Antibody mutations at the surface of a plant PH domain

The surface covered by this antibody Fv runs across strands, loops and helices of the PH domain of Arabidopsis thaliana PH, RCC1 and FYVE domains-containing protein 1. It mixes positively charged lysines and arginines with nonpolar patches and exposed backbone.

Target sequence: KKGTQLLKYGRKGKPKFYPFRLSSDEKSLIWISSSGEKRLKLASVSKIVPGQRTAVFQRYLRPEKDYLSFSLLYNGKKKSLDLICKDKVEAEIWIGGLKTLI

Starting heavy and light chains: VH: QVQLVQSGAEVKKPGASVKVSCKASGYTSTWGGVNWVRQAPGQGLEWMGWIHPWQGITDYAQKVQGRVTMTADTSTSTAYMDLRSLRSDDTAVYYCARDEAILQIIIMTVWGQGTTVTVSS VL: DIVMTQTPLSLSVTPGQPASISCKSSQSVTDSFGATWLYWYLQKPGQPPQLLIYEGSERASGVPDRFSGSGSGTDFTLKISRVEAEDVGIYYCMQIIRFPKTFGQGTKVEIK

Modelled complex:
């Protein structure tokens, strides 16, 4: 999967775009934040949640982007990675691809 | 301990309006939206709508669309449901219910005690 | 709107006996990723509803393990393995896969 700019929500501050990609072995999701490279092992993800249904998203809803949005729940569902794709094609590719790999 | 405390019972005539309040006791922040659900005597639960208190975003059930306005005052941690042009079949107990996170997912979990609204001619 | 249909609408159960409540939806409440947006609430006499089961099968905090939820797609079941006096009330299923949120009609559980 090629790297793609996805809008990432955090627990604080405004959502920001970061480049996301899969590792070469397709076992990790990788992105470059202001503090450096971040990784999430796909094996640690227990659930993919389409839409803006997490506590993190509830901090600032964008209803018009709901169909482009999803979350990955990890660490026993104690943490979420909350992302919005730029268009429907990317959302289908990312969500479908991640469903296959998880 | 977070609790939702609703305003007291109301008796109204057809054509009038009612405004029910829902205050979060001990609240310092609200994560999710506030739902309003009503229950006519001897009947089941009917979702009326939802408001995101911080952003003011609302979504109303079609049955009450046009007659309901949901608002929130974040400074007082209070949500309001204003139902206009009351009819006798609006007689019900009105509940507010707050979305809370269960393992990161927002679910309607905390309910107020209910407010009885009686519409009688 | 997604119509949620519960059966039976009323149960009278001897204490210690099992109870089973069906909830059927007019459209799937399980999304394409297999996540289920089906919830069960109990409204005890004189009280507001309280969450029992989320995501079809997960018990909310403090809910005894005699309660279990199962099902997927359009067909869901809530089971109480041994009904106790404190279980009396009206049970509702609810979906949130699509707005408006909709409840089933409720199933009244009584002790005989």
């Amino acid at each position: 999967k090629k790297g793609t700019q996805l809008l990432k929500y955090g627990r604080k501050g405004k959502p920001k775009f970061y480049p996301f990609r899969l590792s070469s072995d397709e076992k990790s999701l990788i992105w470059i934040s202001s503090s450096g490279e971040k990784r999430l092992k796909l094996a640690s993800v227990s659930k993919i949640v389409p839409g803006q249904r997490t506590a993190v998203f509830q901090r600032y809803l964008r209803p018009e982007k709901d169909y482009l949005s999803f979350s990955l729940l990890y660490n026993g569902k104690k943490k979420s990675l909350d992302l919005i794709c730029k268009d429907k094609v990317e959302a289908e590719i990312w969500i479908g691809g991640l469903k296959t790999l998880i | 301990q977070v609790q939702l405390v609703q305003s007291g019972a109301e008796v109204k005539k057809p054509g009038a309006s009612v405004k029910v309040s829902c205050k979060a006791s001990g609240y310092t922040s609200t994560w999710g939206g506030v739902n309003w659900v009503r229950q006519a005597p001897g009947q089941g639960l009917e979702w009326m709508g939802w408001i995101h208190p911080w952003q003011g975003i609302t979504d109303y059930a079609q049955k009450v669309q046009g007659r309901v306005t949901m608002t929130a005052d974040t400074s007082t941690s209070t949500a309001y449901m204003d139902l206009r042009s009351l009819r006798s079949d609006d007689t019900a107990v009105y509940y507010c219910a707050r979305d809370e996170a269960i393992l990161q997912i927002i679910i309607m979990t905390v309910w107020g005690q209910g407010t009885t609204v009686t519409v009688s001619s | 709107d997604i119509v949620m249909t519960q059966t039976p609408l009323s149960l009278s159960v001897t204490p210690g006996q099992p109870a089973s409540i069906s909830c059927k939806s007019s459209q799937s409440v399980t999304d394409s990723f297999g996540a289920t947006w089906l919830y069960w609430y109990l409204q005890k006499p004189g009280q507001p509803p309280q969450l029992l089961i989320y995501e079809g099968s997960e018990r909310a905090s403090g809910v005894p393990d005699r309660f279990s939820g199962s099902g997927s797609g359009t067909d869901f079941t809530l089971k109480i393995s041994r009904v106790e006096a404190e279980d009396v009330g009206i049970y509702y299923c609810m979906q949130i896969i699509r707005f408006p949120k909709t409840f089933g009609q409720g199933t009244k559980v009584e002790i005989k």

Numbering is sequential along each chain, not by an antibody scheme. Antibody residues are marked heavy or light, and all others belong to the target. Every structure and change in binding described here was computed, not measured.

Round 1. The light p.Phe33Asp form of the binder was predicted to grip the target less tightly than the starting design. In CDR-L1, the phenylalanine had rested against target Ile48, Pro50, Ile95 and Lys99. Aspartate kept only Lys99, forming a salt bridge with it, and light Ser32 lost its backbone hydrogen bond to that lysine. Heavy Trp31 gained contact with target Arg59. An exposed charge pair was probably poor compensation for uncovering a nonpolar patch, and the starting design remained the current lead.

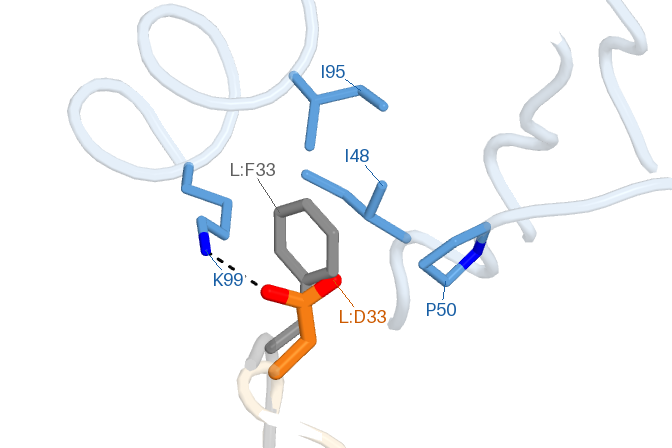
Light p.Phe33Asp is shown with target Ile48, Pro50, Ile95 and Lys99, with the old side chain gray, the new one orange and target residues blue. Each close-up shows one of several predicted models, with close polar atoms joined by dashes; the description keeps to bonds found in a majority of the models.

Round 2. When heavy p.Gln55Glu and light p.Ala35Val were introduced, the computed verdict for binding was severe impairment. Heavy Gln55 had lain against target Tyr60 and Leu61 and hydrogen-bonded to the Leu61 backbone, while light Ala35 had only grazed Lys47. The variant could not be placed reliably on the target and was dropped. Glutamate lacks glutamine's amide hydrogen-bond donor and valine needs more room than alanine, so either could have been responsible.

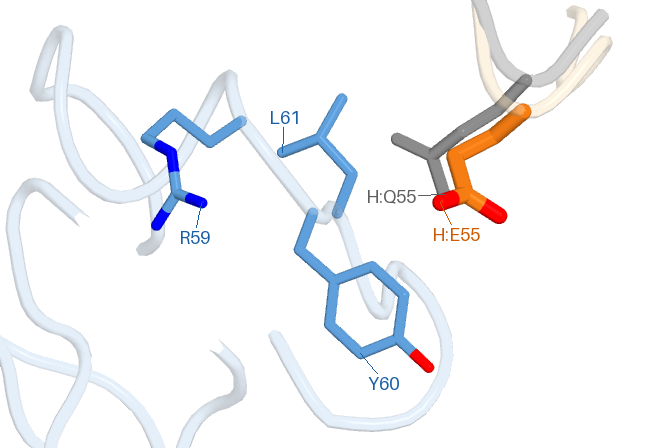
Heavy p.Gln55Glu is shown with target Arg59, Tyr60 and Leu61.

Round 3. For light p.Asp31Met, the predicted direction of binding was steeply downward. The aspartate had sat against target Pro50, and no trustworthy bound arrangement emerged with methionine. A short polar side chain may help shape CDR-L1, though there were no new contacts from which to judge. The current lead stood.

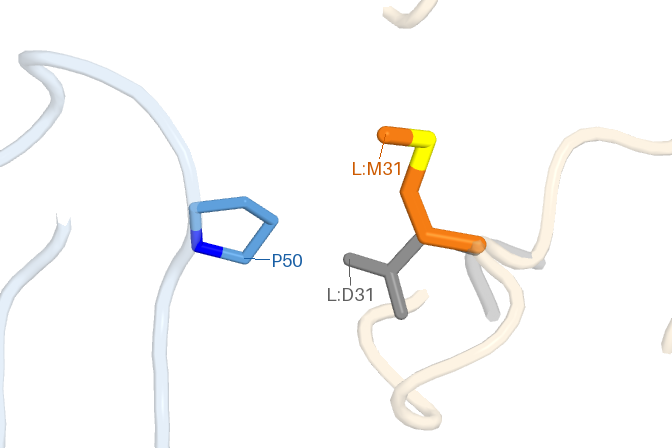
Light p.Asp31Met is laid onto the earlier design's pose beside target Pro50.

Round 4. Relative to the current lead, heavy p.Trp31Val with heavy p.Ile57Tyr made the modelled interaction neither appreciably stronger nor weaker. Heavy position 31 exchanged a glancing touch on target Gln58 for contact with Ala55. The tyrosine kept isoleucine's contact with target Pro63 and also reached Leu61. Touching more of the target brought no net benefit, and neither mutation was kept.

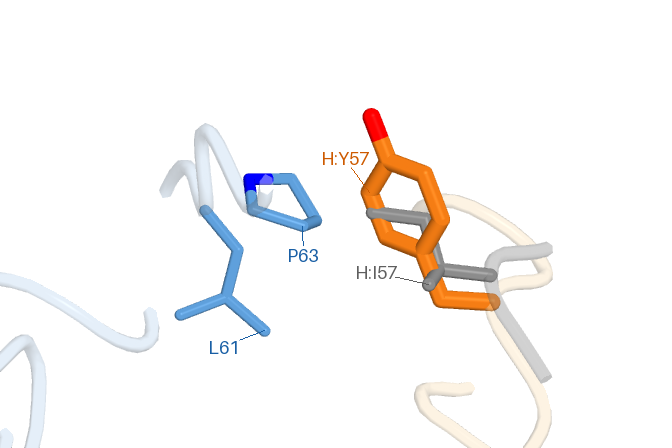
Heavy p.Ile57Tyr is shown with target Leu61 and Pro63.

Round 5. With heavy p.Trp50Phe and heavy p.Gln104Asn, predicted affinity was badly compromised. The smaller ring at heavy position 50 lost steady contact with target Leu61. In CDR-H3, asparagine preserved hydrogen bonds to the backbone of target Ala55 and Lys78 and added one to that of Lys77, but gave up glutamine's packing against Lys78 and Lys79. Lost packing at either site may have outweighed the added bond, and the pair was discarded.

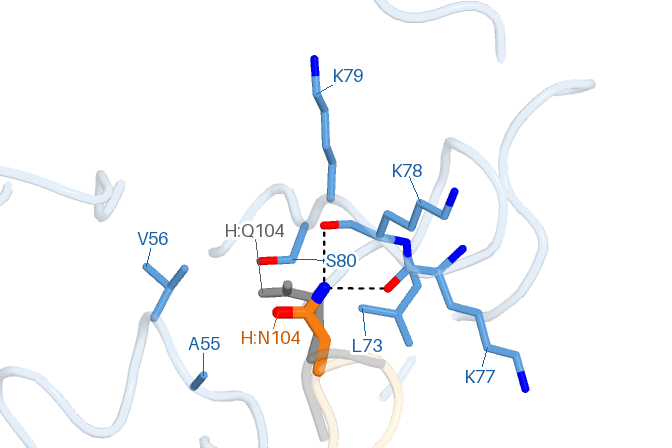
Heavy p.Gln104Asn is shown among target residues including Ala55, Lys77, Lys78 and Lys79.

Round 6. The form carrying heavy p.Trp31Asp and heavy p.Gln104Ser was predicted to grip the target more tightly. Where tryptophan had brushed target Gln58, aspartate settled against Arg59, a plausible partner for a negative side chain. Serine kept the main-chain hydrogen bond with target Ala55 and traded glutamine's Lys78 and Lys79 contacts for hydrogen bonds to the Lys77 backbone. Heavy Leu103 also came against Lys78. The effects of the mutations could not be separated, and both entered the current lead.

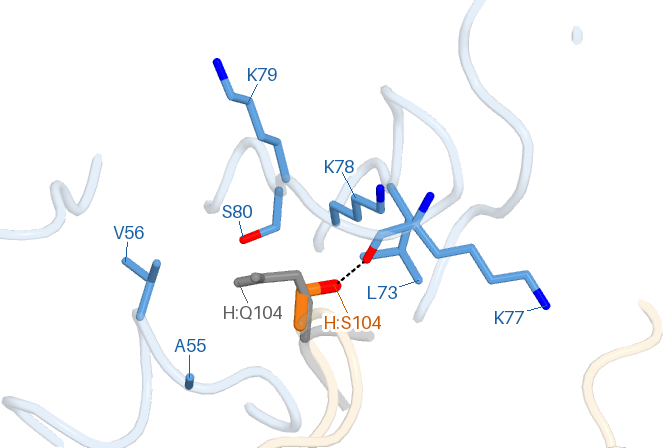
Heavy p.Gln104Ser is shown among target residues including Ala55, Lys77, Lys78 and Lys79.

Round 7. When heavy p.Leu103Asp and heavy p.Ser104Gln were introduced, the computed verdict for binding was improvement. Aspartate retained leucine's contact with target Lys77 but not with Lys78. The restored glutamine gave up serine's bonds to Lys77, lay along Leu73, Lys78 and Lys79, and hydrogen-bonded to the Lys78 backbone. Negative charge beside these lysines may have helped, as may glutamine's longer reach. Both mutations were carried forward, alongside heavy Asp31.

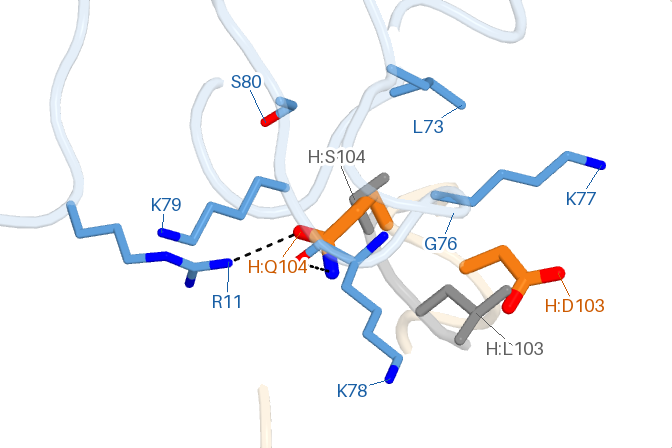
Heavy p.Ser104Gln and p.Leu103Asp are shown among target residues including Leu73, Lys77, Lys78 and Lys79.

Round 8. For heavy p.Trp54Tyr with heavy p.Ile106Trp, predicted binding moved sharply downward. Neither aromatic residue at heavy position 54 held a steady contact. Heavy Ile106 had fitted against target Thr54, Ala55 and Gln58 while its backbone bonded to that of Arg53. Tryptophan bonded to the Thr54 backbone instead, and neighboring heavy Ile105 lost contact with Leu73. The larger ring may have displaced CDR-H3, although the pairing left the cause open. Neither mutation was retained.

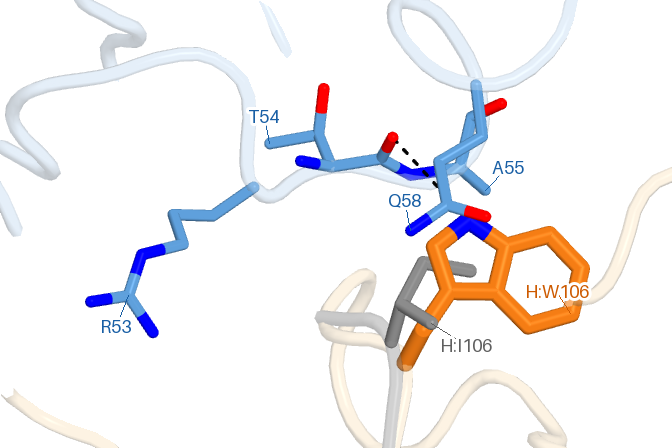
Heavy p.Ile106Trp is shown with target Arg53, Thr54, Ala55 and Gln58.

Round 9. Relative to the current lead, heavy p.Asp31Leu with light p.Ile97Leu made the modelled interaction far weaker. In the lead, heavy Asp31 only skimmed target Gln58, and the backbone of light Ile97 hydrogen-bonded to Arg53. The variant's position on the target was too uncertain to interpret. Losing a negative charge or altering the shape of CDR-L3 could each have mattered, and the pair was set aside.

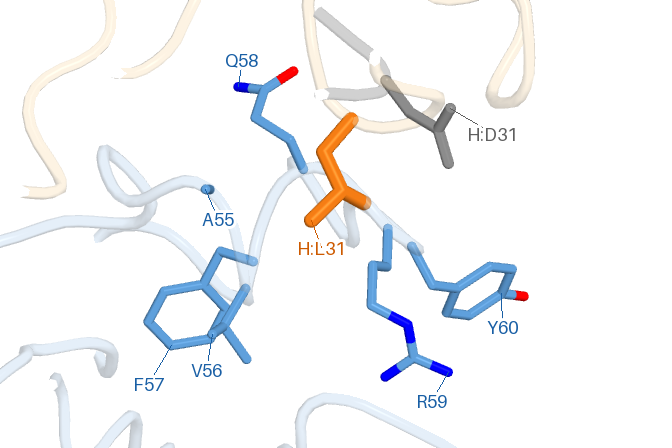
Heavy p.Asp31Leu is laid onto the earlier design's pose near target Ala55 through Tyr60.

Round 10. With heavy p.Gln104Val, predicted affinity was compromised. Valine preserved the main-chain bond with target Ala55 and the contacts with Leu73, Lys78 and Lys79, and added Ser80. Elsewhere, heavy Asp103 gained a salt bridge with Lys78 and light Asp31 moved against Pro50. Valine's side chain cannot hydrogen-bond, however, and the bond to the Lys78 backbone disappeared. That loss seemed to outweigh the gains, and glutamine stayed.

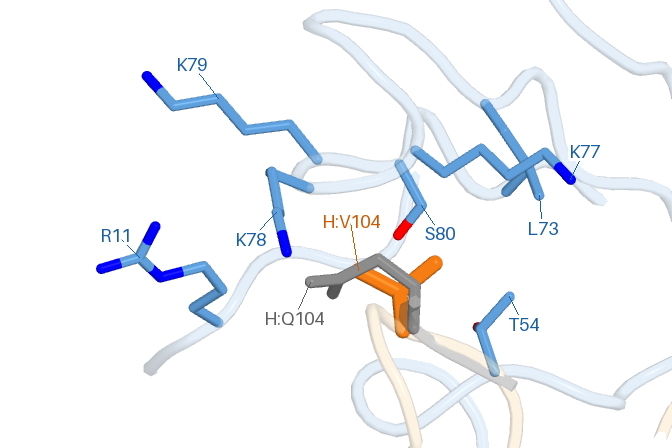
Heavy p.Gln104Val is shown among target residues including Leu73, Lys78, Lys79 and Ser80.

Round 11. The form carrying heavy p.Ile106Trp and light p.Asp31Trp was predicted to grip the target far less tightly. Heavy Ile106 had engaged target Arg53, Thr54, Ala55 and Gln58, while light Asp31 had made only marginal contact with Pro50. No dependable complex emerged, and the lead was unchanged. The result agreed with rounds 3 and 8 in suggesting little tolerance for bulk, without showing which site mattered more.

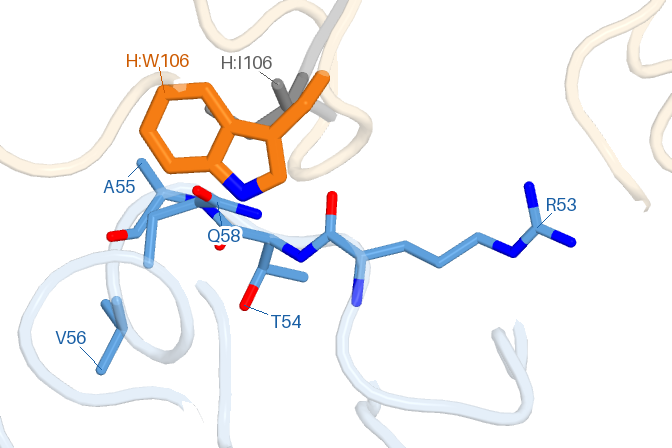
Heavy p.Ile106Trp is laid onto the earlier design's pose near target Arg53, Thr54, Ala55, Val56 and Gln58.

Round 12. When heavy p.Gln104Tyr was introduced, the computed verdict for binding was severe impairment. Glutamine had fitted among target Leu73, Lys78 and Lys79, with hydrogen bonds to the backbone of Ala55 and Lys78. The tyrosine variant had no well-defined placement and was not kept. A rigid ring was probably too broad for a space that accepted a slender, flexible amide.

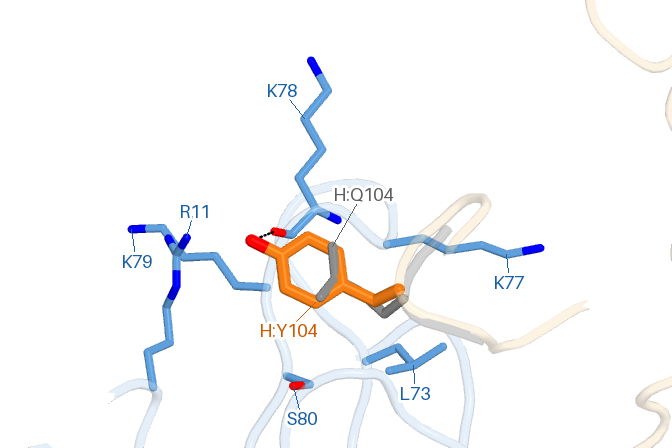
Heavy p.Gln104Tyr is shown among target residues including Leu73, Lys78 and Lys79.

Round 13. For heavy p.Gly32Gln with heavy p.His52Tyr, the predicted direction of binding was steeply downward. Heavy position 32 still scarcely reached target Gln58. Tyrosine, like histidine, bonded to the Gln58 backbone and leaned on Leu61, which heavy Ile57 now touched as well. These contacts did not explain the loss, and both mutations were dropped.

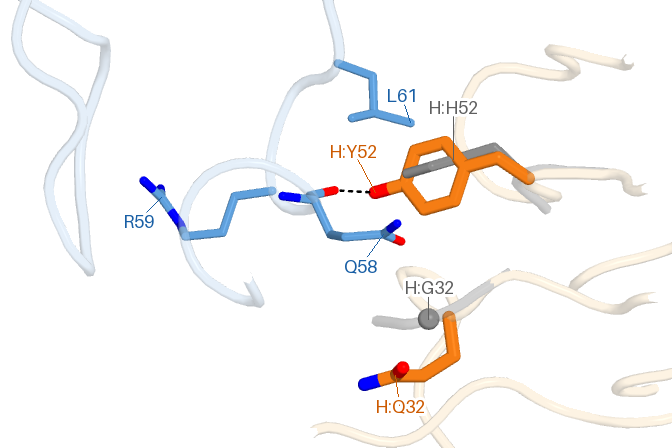
Heavy p.His52Tyr and p.Gly32Gln are shown with target Gln58, Arg59 and Leu61.

Round 14. Relative to the current lead, heavy p.Trp54Arg made the modelled interaction stronger. The tryptophan in CDR-H2 had found no lasting partner, whereas arginine hydrogen-bonded to the backbone of target Arg59. A long side chain tipped with donors is well suited to reaching a backbone carbonyl, which probably explains why a positive residue helped even on this basic surface. The mutation joined the current lead.

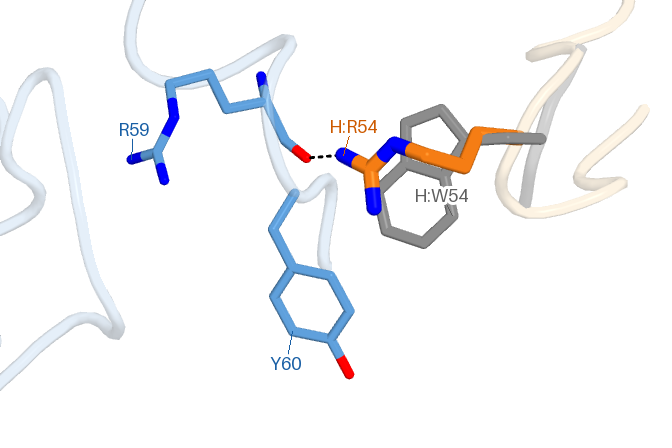
Heavy p.Trp54Arg is shown with target Arg59 and Tyr60.

Round 15. With heavy p.Ala101Leu, predicted affinity was badly compromised. Alanine had just reached target Ala55. Leucine made fuller contact there, and light Asp31 came against Pro50, but heavy Ile106 lost its contact with Thr54. The added bulk may have disturbed the seating of CDR-H3, and alanine was retained.

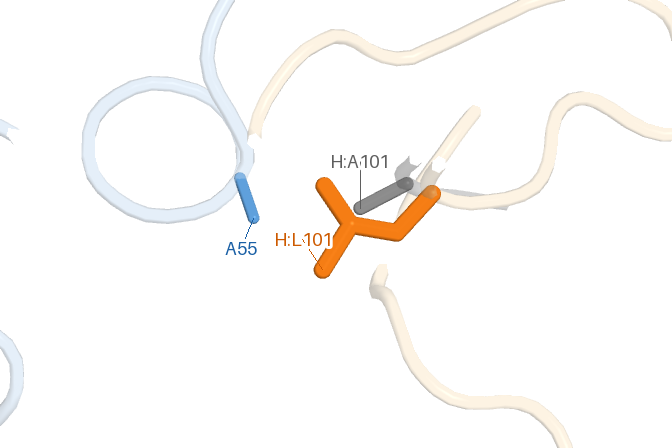
Heavy p.Ala101Leu is shown with target Ala55.

The best design overall came from round 14 and was predicted to bind far better than the start. It carried heavy p.Trp31Asp, p.Trp54Arg and p.Leu103Asp, with heavy Gln104 restored and the light chain unchanged.

Final sequences: VH: QVQLVQSGAEVKKPGASVKVSCKASGYTSTDGGVNWVRQAPGQGLEWMGWIHPRQGITDYAQKVQGRVTMTADTSTSTAYMDLRSLRSDDTAVYYCARDEAIDQIIIMTVWGQGTTVTVSS VL: DIVMTQTPLSLSVTPGQPASISCKSSQSVTDSFGATWLYWYLQKPGQPPQLLIYEGSERASGVPDRFSGSGSGTDFTLKISRVEAEDVGIYYCMQIIRFPKTFGQGTKVEIK

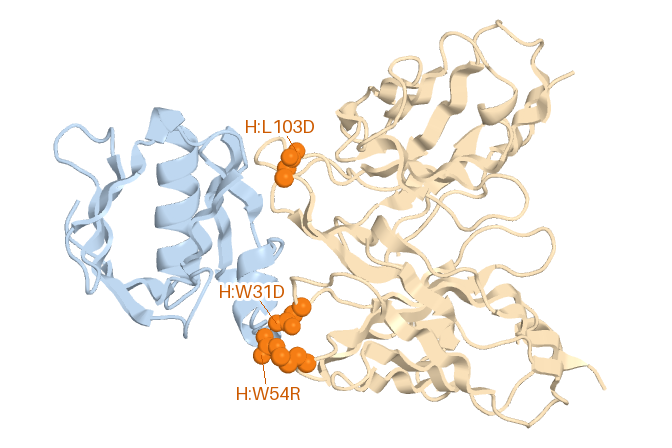
The final complex is shown with the target pale blue, the binder pale orange and side chains that differ from the start as orange spheres.

The predictions favored a binder that hydrogen-bonds to the target's exposed backbone while covering the nonpolar patches beside it. In CDR-H3, that meant a slim polar side chain at heavy position 104, where glutamine outperformed valine and tyrosine, with aliphatic heavy Ile105 against target Val49 and Leu73 and heavy Ile106 against Thr54, Ala55 and Gln58. In CDR-H2, heavy Trp50 covered target Leu61, while polar heavy His52, Arg54 and Gln55 bonded to the backbone of Gln58, Arg59 and Leu61. Aromatic light Phe33 covered target Pro50 and Ile95, light Trp37, Ile96 and Ile97 engaged Arg53, and light Glu55 paired with Lys47. Aspartates at heavy positions 31 and 103 appeared to suit the basic surface, though neither was tested alone.

The predictions disfavored trading the ring of light Phe33 for a salt bridge, enlarging heavy Ala101 and putting a large nonpolar residue in place of light Asp31. Tryptophan at heavy position 106 also fared poorly, but was seen only alongside other mutations. On this surface, fit and well-placed hydrogen bonds seemed to count for more than additional contact.